Mutating a minibinder against a Phycisphaerae acylphosphatase

The starting design was an 86-residue minibinder that laid its first strand alongside a strand of the target, an acylphosphatase from Phycisphaerae. All structures and binding outcomes described here were computed, not measured.

Target sequence: MSSGKVRRSTSFHGRVQGVGFRATVQSIARMHRVSGWVRNEADGSVRCIAEGIGTDLDAFHDAILVRMDAFVTSYRSSESEASDEYRAFVIRD

Starting binder sequence: MKEKPTSIQERFNINAKNFEEAFIKSKKKLEKVFGETFPDLKFPKEVEKNVFEGEVEVKDKEIEKVLVKLEKVKGKWKFTIKIKLN

Predicted structure:
């Protein structure tokens, strides 16, 4: 029985494109047990899909916010059931 | 969205010089998020230094609970809305 895994979809807003945000997110993901992807969006935001256990996702999310505090002005996230479709954490275009 | 979410969280930087200004601006964010006014809303309690938490009632029946937090972190006010869905 798969238990505790969550999908978290986050949109980060601010000066988040052109500042190494996606590379930073991927680097942080290597230190946490999360899978998914991060991508620039046409509206200037950065979208991140991450799956893992809630505490791992919290630590991952917090590490991003700490590292990128100067660039992020707001975010919106939603949680749903994990799909288990991701094997790694990758940058998408 | 591909799946129906069970919760939503939003967090905003609030540019304010003190708690009172931060609360007023946070209330405006809350009203914009839910599309309704909260004329009698009071943040109930400072649970830690510069950390204020509360629960907000909203009219949307798809929403189970709304929790809010206003906190000062490293000299900056941050306002968080946590929405639990039915």
């Amino acid at each position: 029985m798969s238990s505790g895994k969550v999908r978290r979809s986050t949109s980060f807003h601010g000066r988040v494109q052109g500042v190494g945000f996606r590379a930073t997110v991927q680097s942080i993901a290597r230190m946490h047990r999360v899978s998914g992807w991060v991508r620039n969006e046409a509206d200037g935001s950065v979208r991140c899909i991450a799956e893992g256990i809630g505490t791992d996702l919290d630590a991952f999310h917090d590490a991003i916010l700490v590292r990128m505090d100067a660039f992020v002005t707001s975010y919106r996230s939603s949680e749903s059931e994990a799909s288990d479709e991701y094997r790694a954490f990758v940058i998408r275009d | 969205m591909k799946e129906k979410p069970t919760s939503i969280q939003e967090r905003f930087n609030i540019n304010a010089k003190n708690f009172e200004e931060a609360f007023i601006k946070s209330k405006k964010k809350l009203e914009k998020v839910f599309g309704e006014t909260f004329p009698d809303l009071k943040f109930p309690k400072e649970v830690e230094k510069n950390v204020f938490e509360g629960e907000v009632e909203v009219k949307d029946k798809e929403i189970e609970k709304v929790l809010v937090k206003l906190e000062k972190v490293k000299g900056k006010w941050k306002f968080t809305i946590k929405i639990k869905l039915n």

Backbone hydrogen bonds joined binder T6 and S7 to target E79, Q9 to target S77, R11 to target Y75, and N13 to target T73. Among the binder's side chains, I8 and E10 lay against target R76, with E10 forming a salt bridge. Q9 hydrogen-bonded to target Y75, R11 leaned on that tyrosine, and F12 covered target S74. N13 rested on target T73 and hydrogen-bonded to the backbone of target V72. From the binder's fourth strand, K78 made a salt bridge to D69 in a target helix.

The first variant, bearing K4Q and N13L, was predicted to engage the target far less tightly than the starting design, which remained the baseline, or best design so far. The variant could not be placed reliably on the target. Binder K4 had only grazed target S80 from a loop, whereas N13 had made a hydrogen bond to target V72 that a leucine side chain cannot supply. That made N13L the likelier cause, though the mutations were not separated.

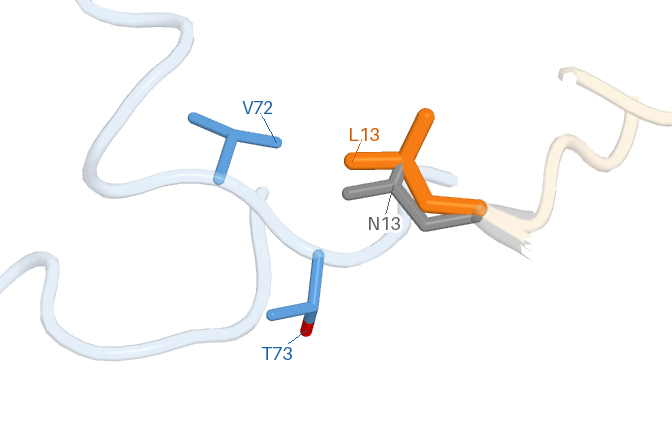
Binder N13L beside target V72 and T73, with the variant laid onto the earlier design's pose, the old side chain gray, the new one orange and target residues blue. Throughout, dashed lines are the polar contacts of just the one model drawn; a bond that most other predictions lack is treated as absent in the text.

S7K gave a better predicted binder and became the baseline. The lysine kept the backbone hydrogen bond that serine had made with target E79, and neighboring binder I8 gained contact with target S78. A positive charge may suit the surroundings of the acidic E79, although no salt bridge appeared.

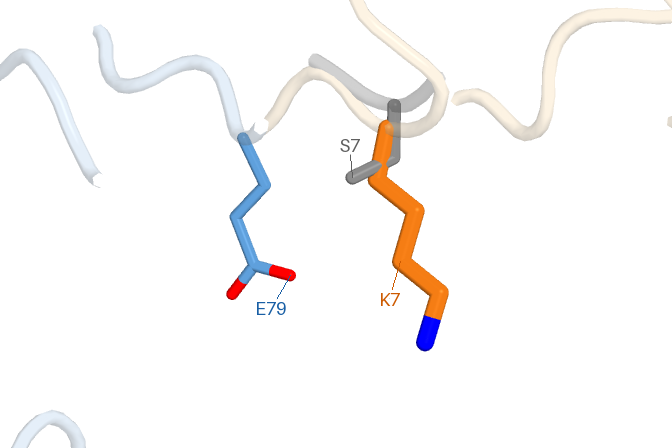
Binder S7K beside target E79.

With T6N, K7H and K78N came a large decline in predicted binding, and the variant was dropped. Its position on the target was uncertain. In the baseline, binder T6 and K7 had paired with the backbone of target E79, and K78 had formed a salt bridge with target D69. Neutral asparagine cannot replace that charge pair, but a disturbance at the start of the strand could also have contributed.

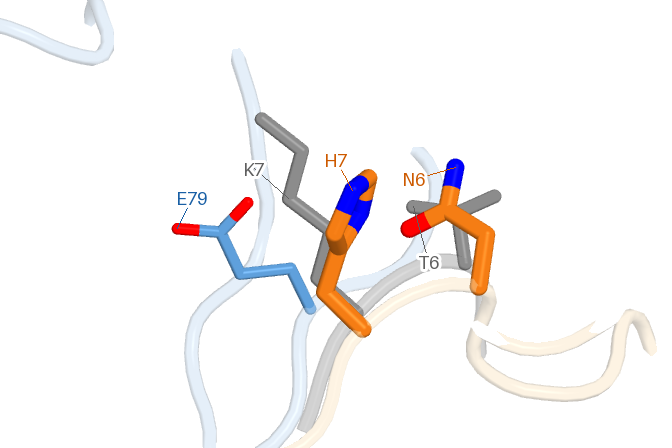
Binder K7H and T6N beside target E79.

Introducing E3G, Q9T and K45Q increased the predicted affinity, and all were carried forward. Binder E3 had pressed against the like-charged target E81, while glycine merely brushed target S80, plausibly relieving a repulsion. T9 kept the backbone bond to target S77 and traded glutamine's hydrogen bond to target Y75 for packing against it. Threonine's branched side chain also tends to favor strands. Binder position 45 made no lasting contact either way, so the other mutations were the likelier contributors.

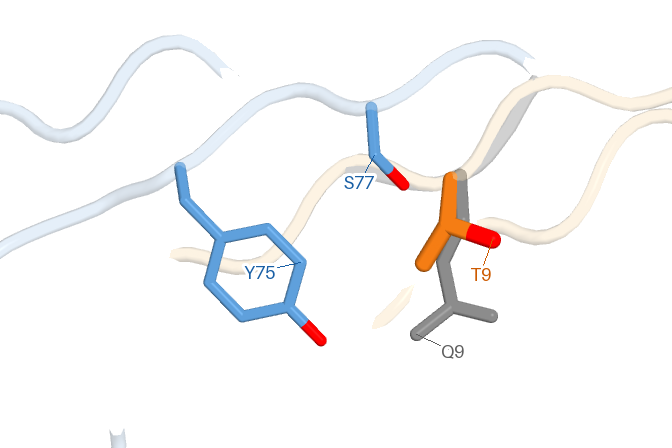
Binder Q9T beside target Y75 and S77.

The binder bearing M1E and R11Q was predicted to engage the target about as tightly as the baseline, which was retained. Binder position 1 had no stable contact before or after. Q11 lost arginine's contact with target L65 but preserved the backbone bond and packing with target Y75, suggesting that reaching the helix from here added little.

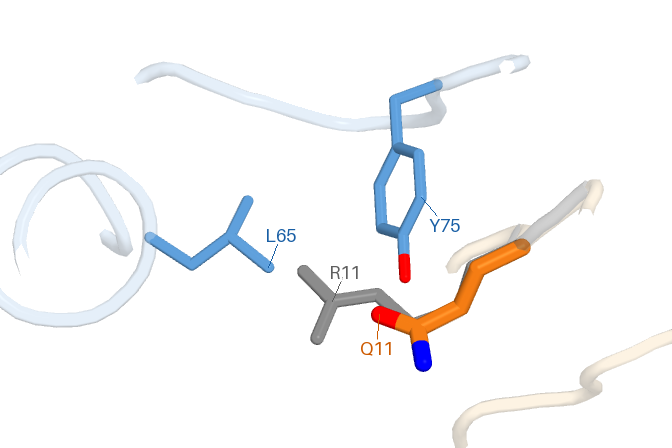
Binder R11Q beside target L65 and Y75.

N13Y made a far worse predicted binder and was not kept. Tyrosine preserved the backbone pairing and packing with target T73 but lost the hydrogen bond to the backbone of target V72. The salt bridge from binder K78 to target D69 also disappeared, and a new hydrogen bond from binder R11 to target Y75 evidently did not compensate. As a lone mutation, this pointed to a need for asparagine's short amide, whose geometry a bulky ring cannot reproduce.

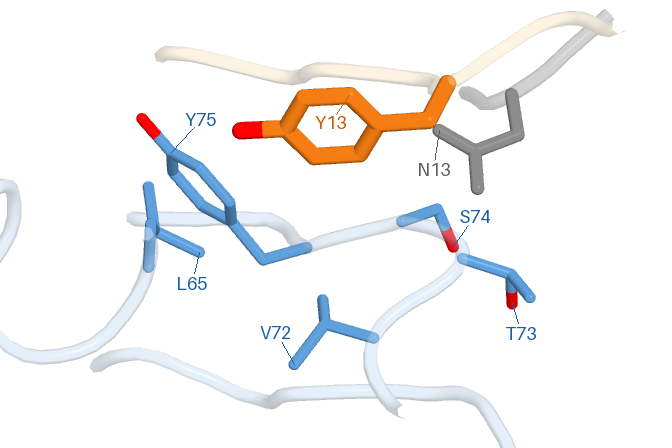
Binder N13Y with target L65, V72, T73, S74 and Y75.

Combining K7N and I8V brought a decline in predicted binding, leaving the baseline in place. Binder N7 still paired with target E79, and V8 still lay against target R76 and S78, so the contacts did not explain the result. Losing lysine's charge or some of isoleucine's nonpolar surface may have mattered.

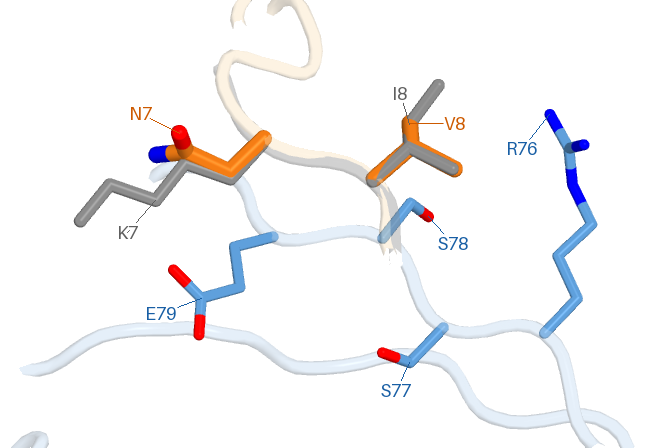
Binder I8V and K7N along target R76, S77, S78 and E79.

Introducing R11Q and E20K left the computed affinity essentially unchanged, and neither was adopted. Glutamine again held on to target Y75 while giving up target L65. Position 20, in the binder's first helix, had no persistent contact with either charge. The repeat strengthened the inference that binder position 11 did not need arginine's length or charge.

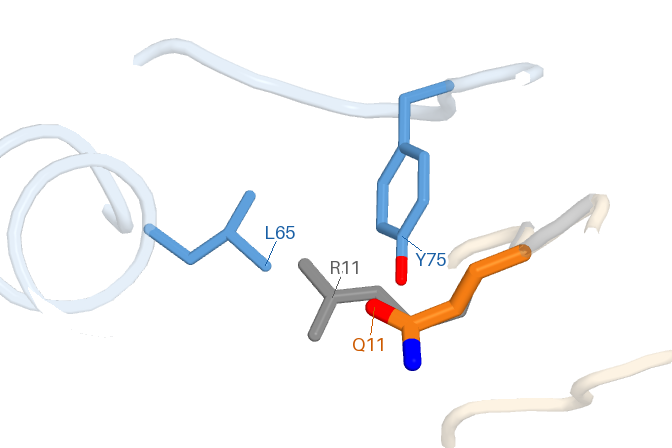
Binder R11Q with target L65 and Y75.

The variant bearing F12N and E46K was predicted to engage the target more tightly than the baseline, and replaced it. Binder N12 sat against target S74 as phenylalanine had, and a small polar residue may suit that serine better. K46, in a binder loop, made no sustained contact, though its charge might favor a site with several acidic residues. Elsewhere, binder K2 settled against target R7 and binder E10 stopped packing against target R76. Neither mutation could be credited alone.

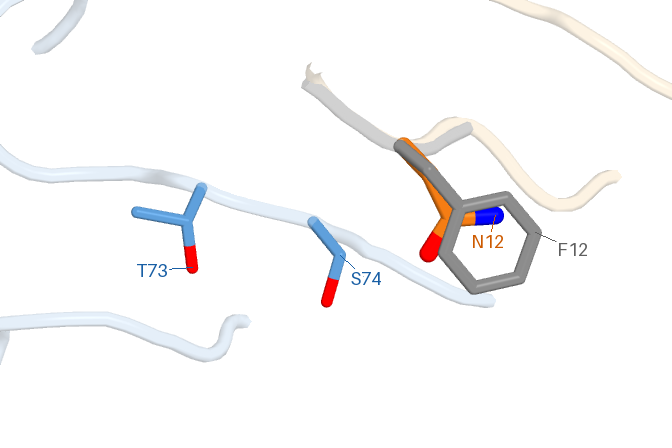
Binder F12N beside target T73 and S74.

K2G with I8W produced a worse predicted binder and was set aside. Binder K2 had lain against target R7, though near the like charge of target R47, while glycine only skimmed target E81. W8 rested on target S78 where isoleucine had met target R76, and binder E10 resumed packing against that arginine. The lost loop contact or the bulk of tryptophan could have been responsible.

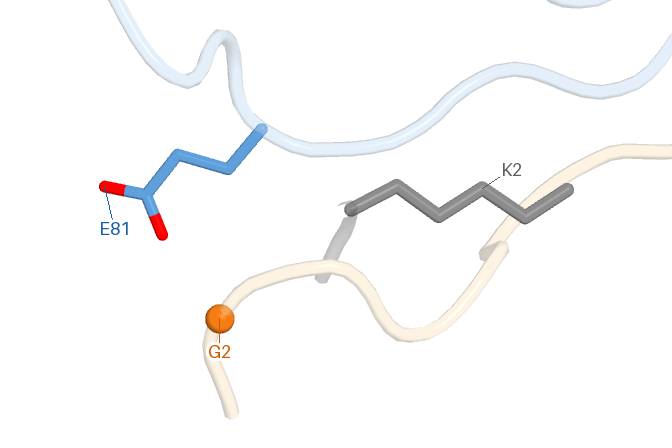
Binder K2G near target E81, with the old binder laid onto the new pose.

With I8L and N12V there was no appreciable shift in predicted binding, and the baseline stood. Leucine moved the contact from target R76 to S78, with binder E10 again packing against target R76. Valine met target S74 much as asparagine had. Unless the effects cancelled, polarity was not essential at binder position 12.

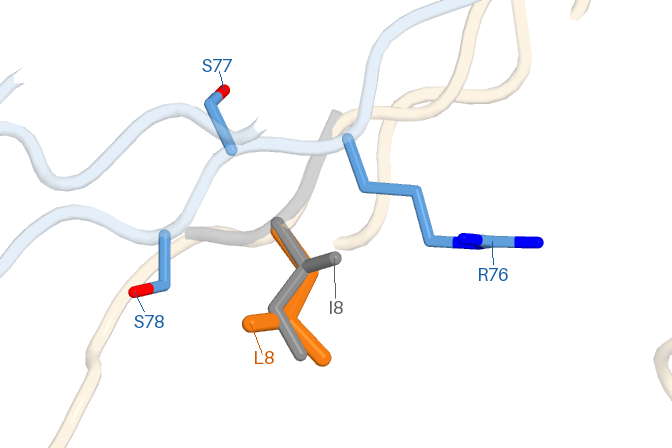
Binder I8L beside target R76, S77 and S78.

Introducing K4R, I8M and K74L left the modelled affinity about the same, so none was retained. Binder R4 remained at the fringe of target E79 and S80. M8 behaved like leucine, shifting to target S78 as binder E10 returned to target R76. In a binder loop, L74 exchanged lysine's faint contact with target V66 for packing against target D69, a charged partner likely to offer a nonpolar side chain little reward.

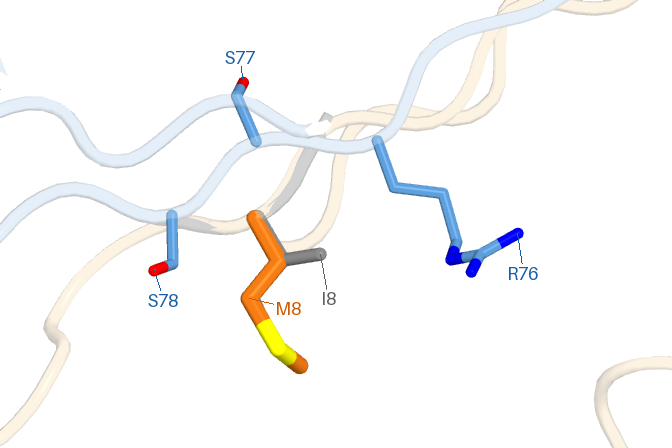
Binder I8M beside target R76, S77 and S78.

The binder bearing P5G was predicted to engage the target less tightly than the baseline and was discarded. Proline had only lightly touched target E79 and S80, and glycine made no lasting contact. Yet binder K2 also lost its packing with target R7, and binder T6 its backbone bond to target E79. Proline's rigid ring probably organized the loop leading into the strand, which flexible glycine would loosen.

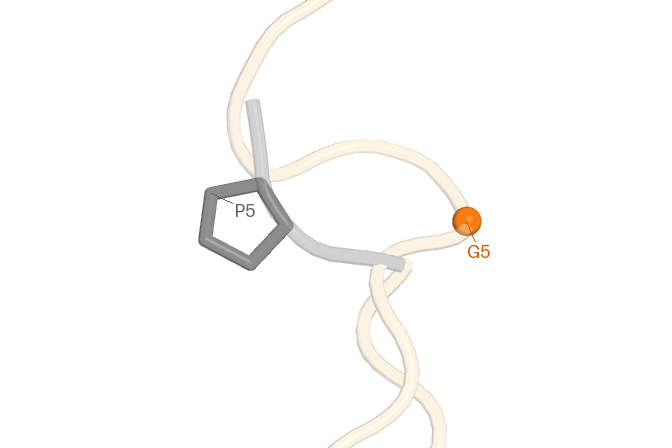
Binder P5G, with the old binder laid onto the new pose and no target residue close enough to draw.

K7T, T9D and N13L together gave a far worse predicted binder and were not carried on. Binder T7 lost the backbone bond to target E79, and binder K2 came away from target R7. D9 stayed paired with target S77, although aspartate generally suits strands poorly. L13 kept its contacts with target T73 but lacked the bond to target V72. That echoed N13Y, though any of these mutations could have added to the loss.

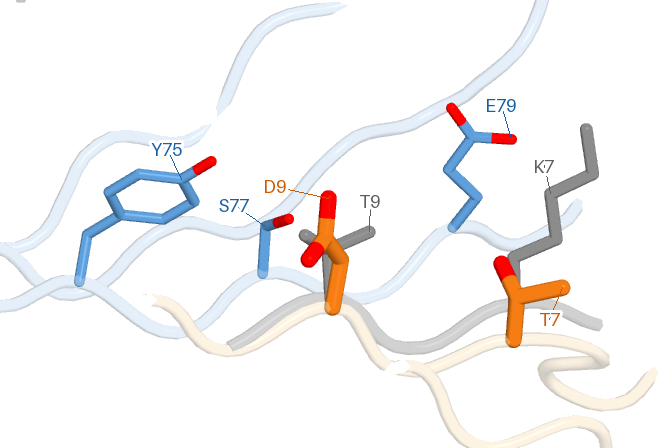
Binder T9D and K7T along target Y75, S77 and E79.

Combining K2Y, K4W and N13M brought a steep decline in predicted binding, and the baseline was kept. Binder Y2 did not maintain lysine's contact with target R7, and W4, despite its size, still only grazed target E79 and S80. M13 preserved the pairing and packing with target T73 without bonding to target V72, again implicating the missing amide.

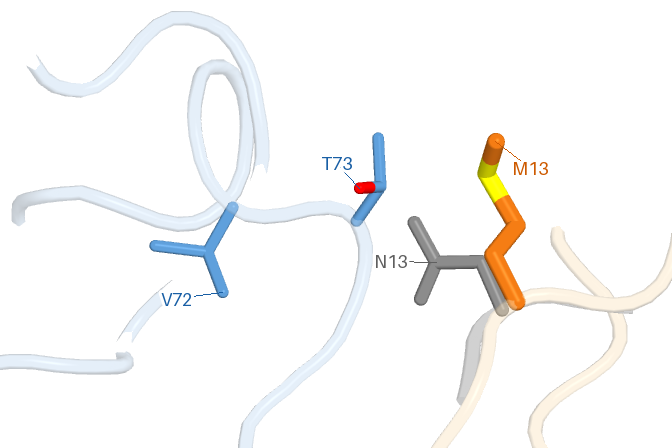
Binder N13M beside target V72 and T73.

Introducing K2Y and E10A decreased the predicted affinity, and neither was kept. This time binder Y2 lay against target R7 and S83 and hydrogen-bonded to target E85, without lysine's like charge near target R47. A10, like the glutamate before it, scarcely met target Y75 and R76. However, binder N13 lost its bond to target V72 despite not being mutated. That loss, or removing a negative charge near target R76, may have outweighed the new loop contacts.

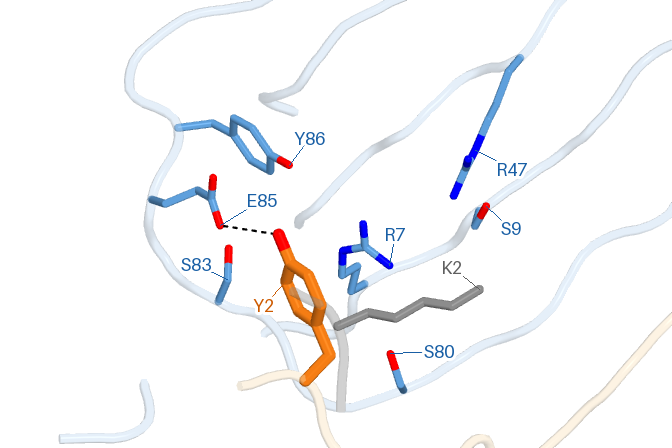
Binder K2Y among target residues including R7, R47, S83 and E85.

The best design overall was the baseline established by F12N and E46K, which also carried E3G, S7K, Q9T and K45Q. It was predicted to bind far better than the start, with a confidently modelled interface. The original strand pairing remained, and binder K76 joined K78 at target D69, making a salt bridge and a hydrogen bond to its backbone.

Final binder sequence: MKGKPTKITERNNINAKNFEEAFIKSKKKLEKVFGETFPDLKFPQKVEKNVFEGEVEVKDKEIEKVLVKLEKVKGKWKFTIKIKLN

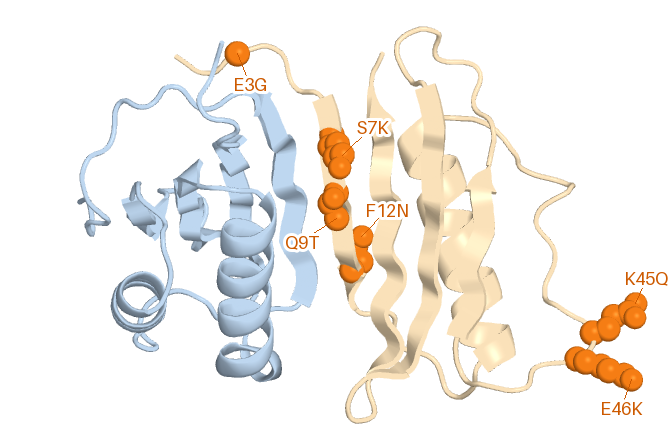
The final complex, with the target pale blue, the binder pale orange and side chains that differ from the start as orange spheres.

The predictions favored a binder strand paired with the target from T73 to E79, through the backbone of binder positions 6, 7, 9, 11 and 13. The clearest side-chain preference was asparagine at 13, bonded to the backbone of target V72. Every variant with leucine, methionine or tyrosine there fared far worse. Single mutations also supported lysine over serine at binder position 7, beside target E79, and proline over glycine at 5. Threonine at 9, lysine at 2, glutamate at 10 and the lysines facing target D69 belonged to the favored binder, but were never tested alone.

There was more predicted latitude at binder position 8 for isoleucine, leucine or methionine, at 11 for arginine or glutamine against target Y75, and at 12 for asparagine or valine against target S74. With less certainty, because other mutations came along, the predictions argued against valine or tryptophan at 8 and an acidic residue at 3 near target E81. Extra contacts at the periphery did not appear worth losing the hydrogen bonds at either end of the paired strand.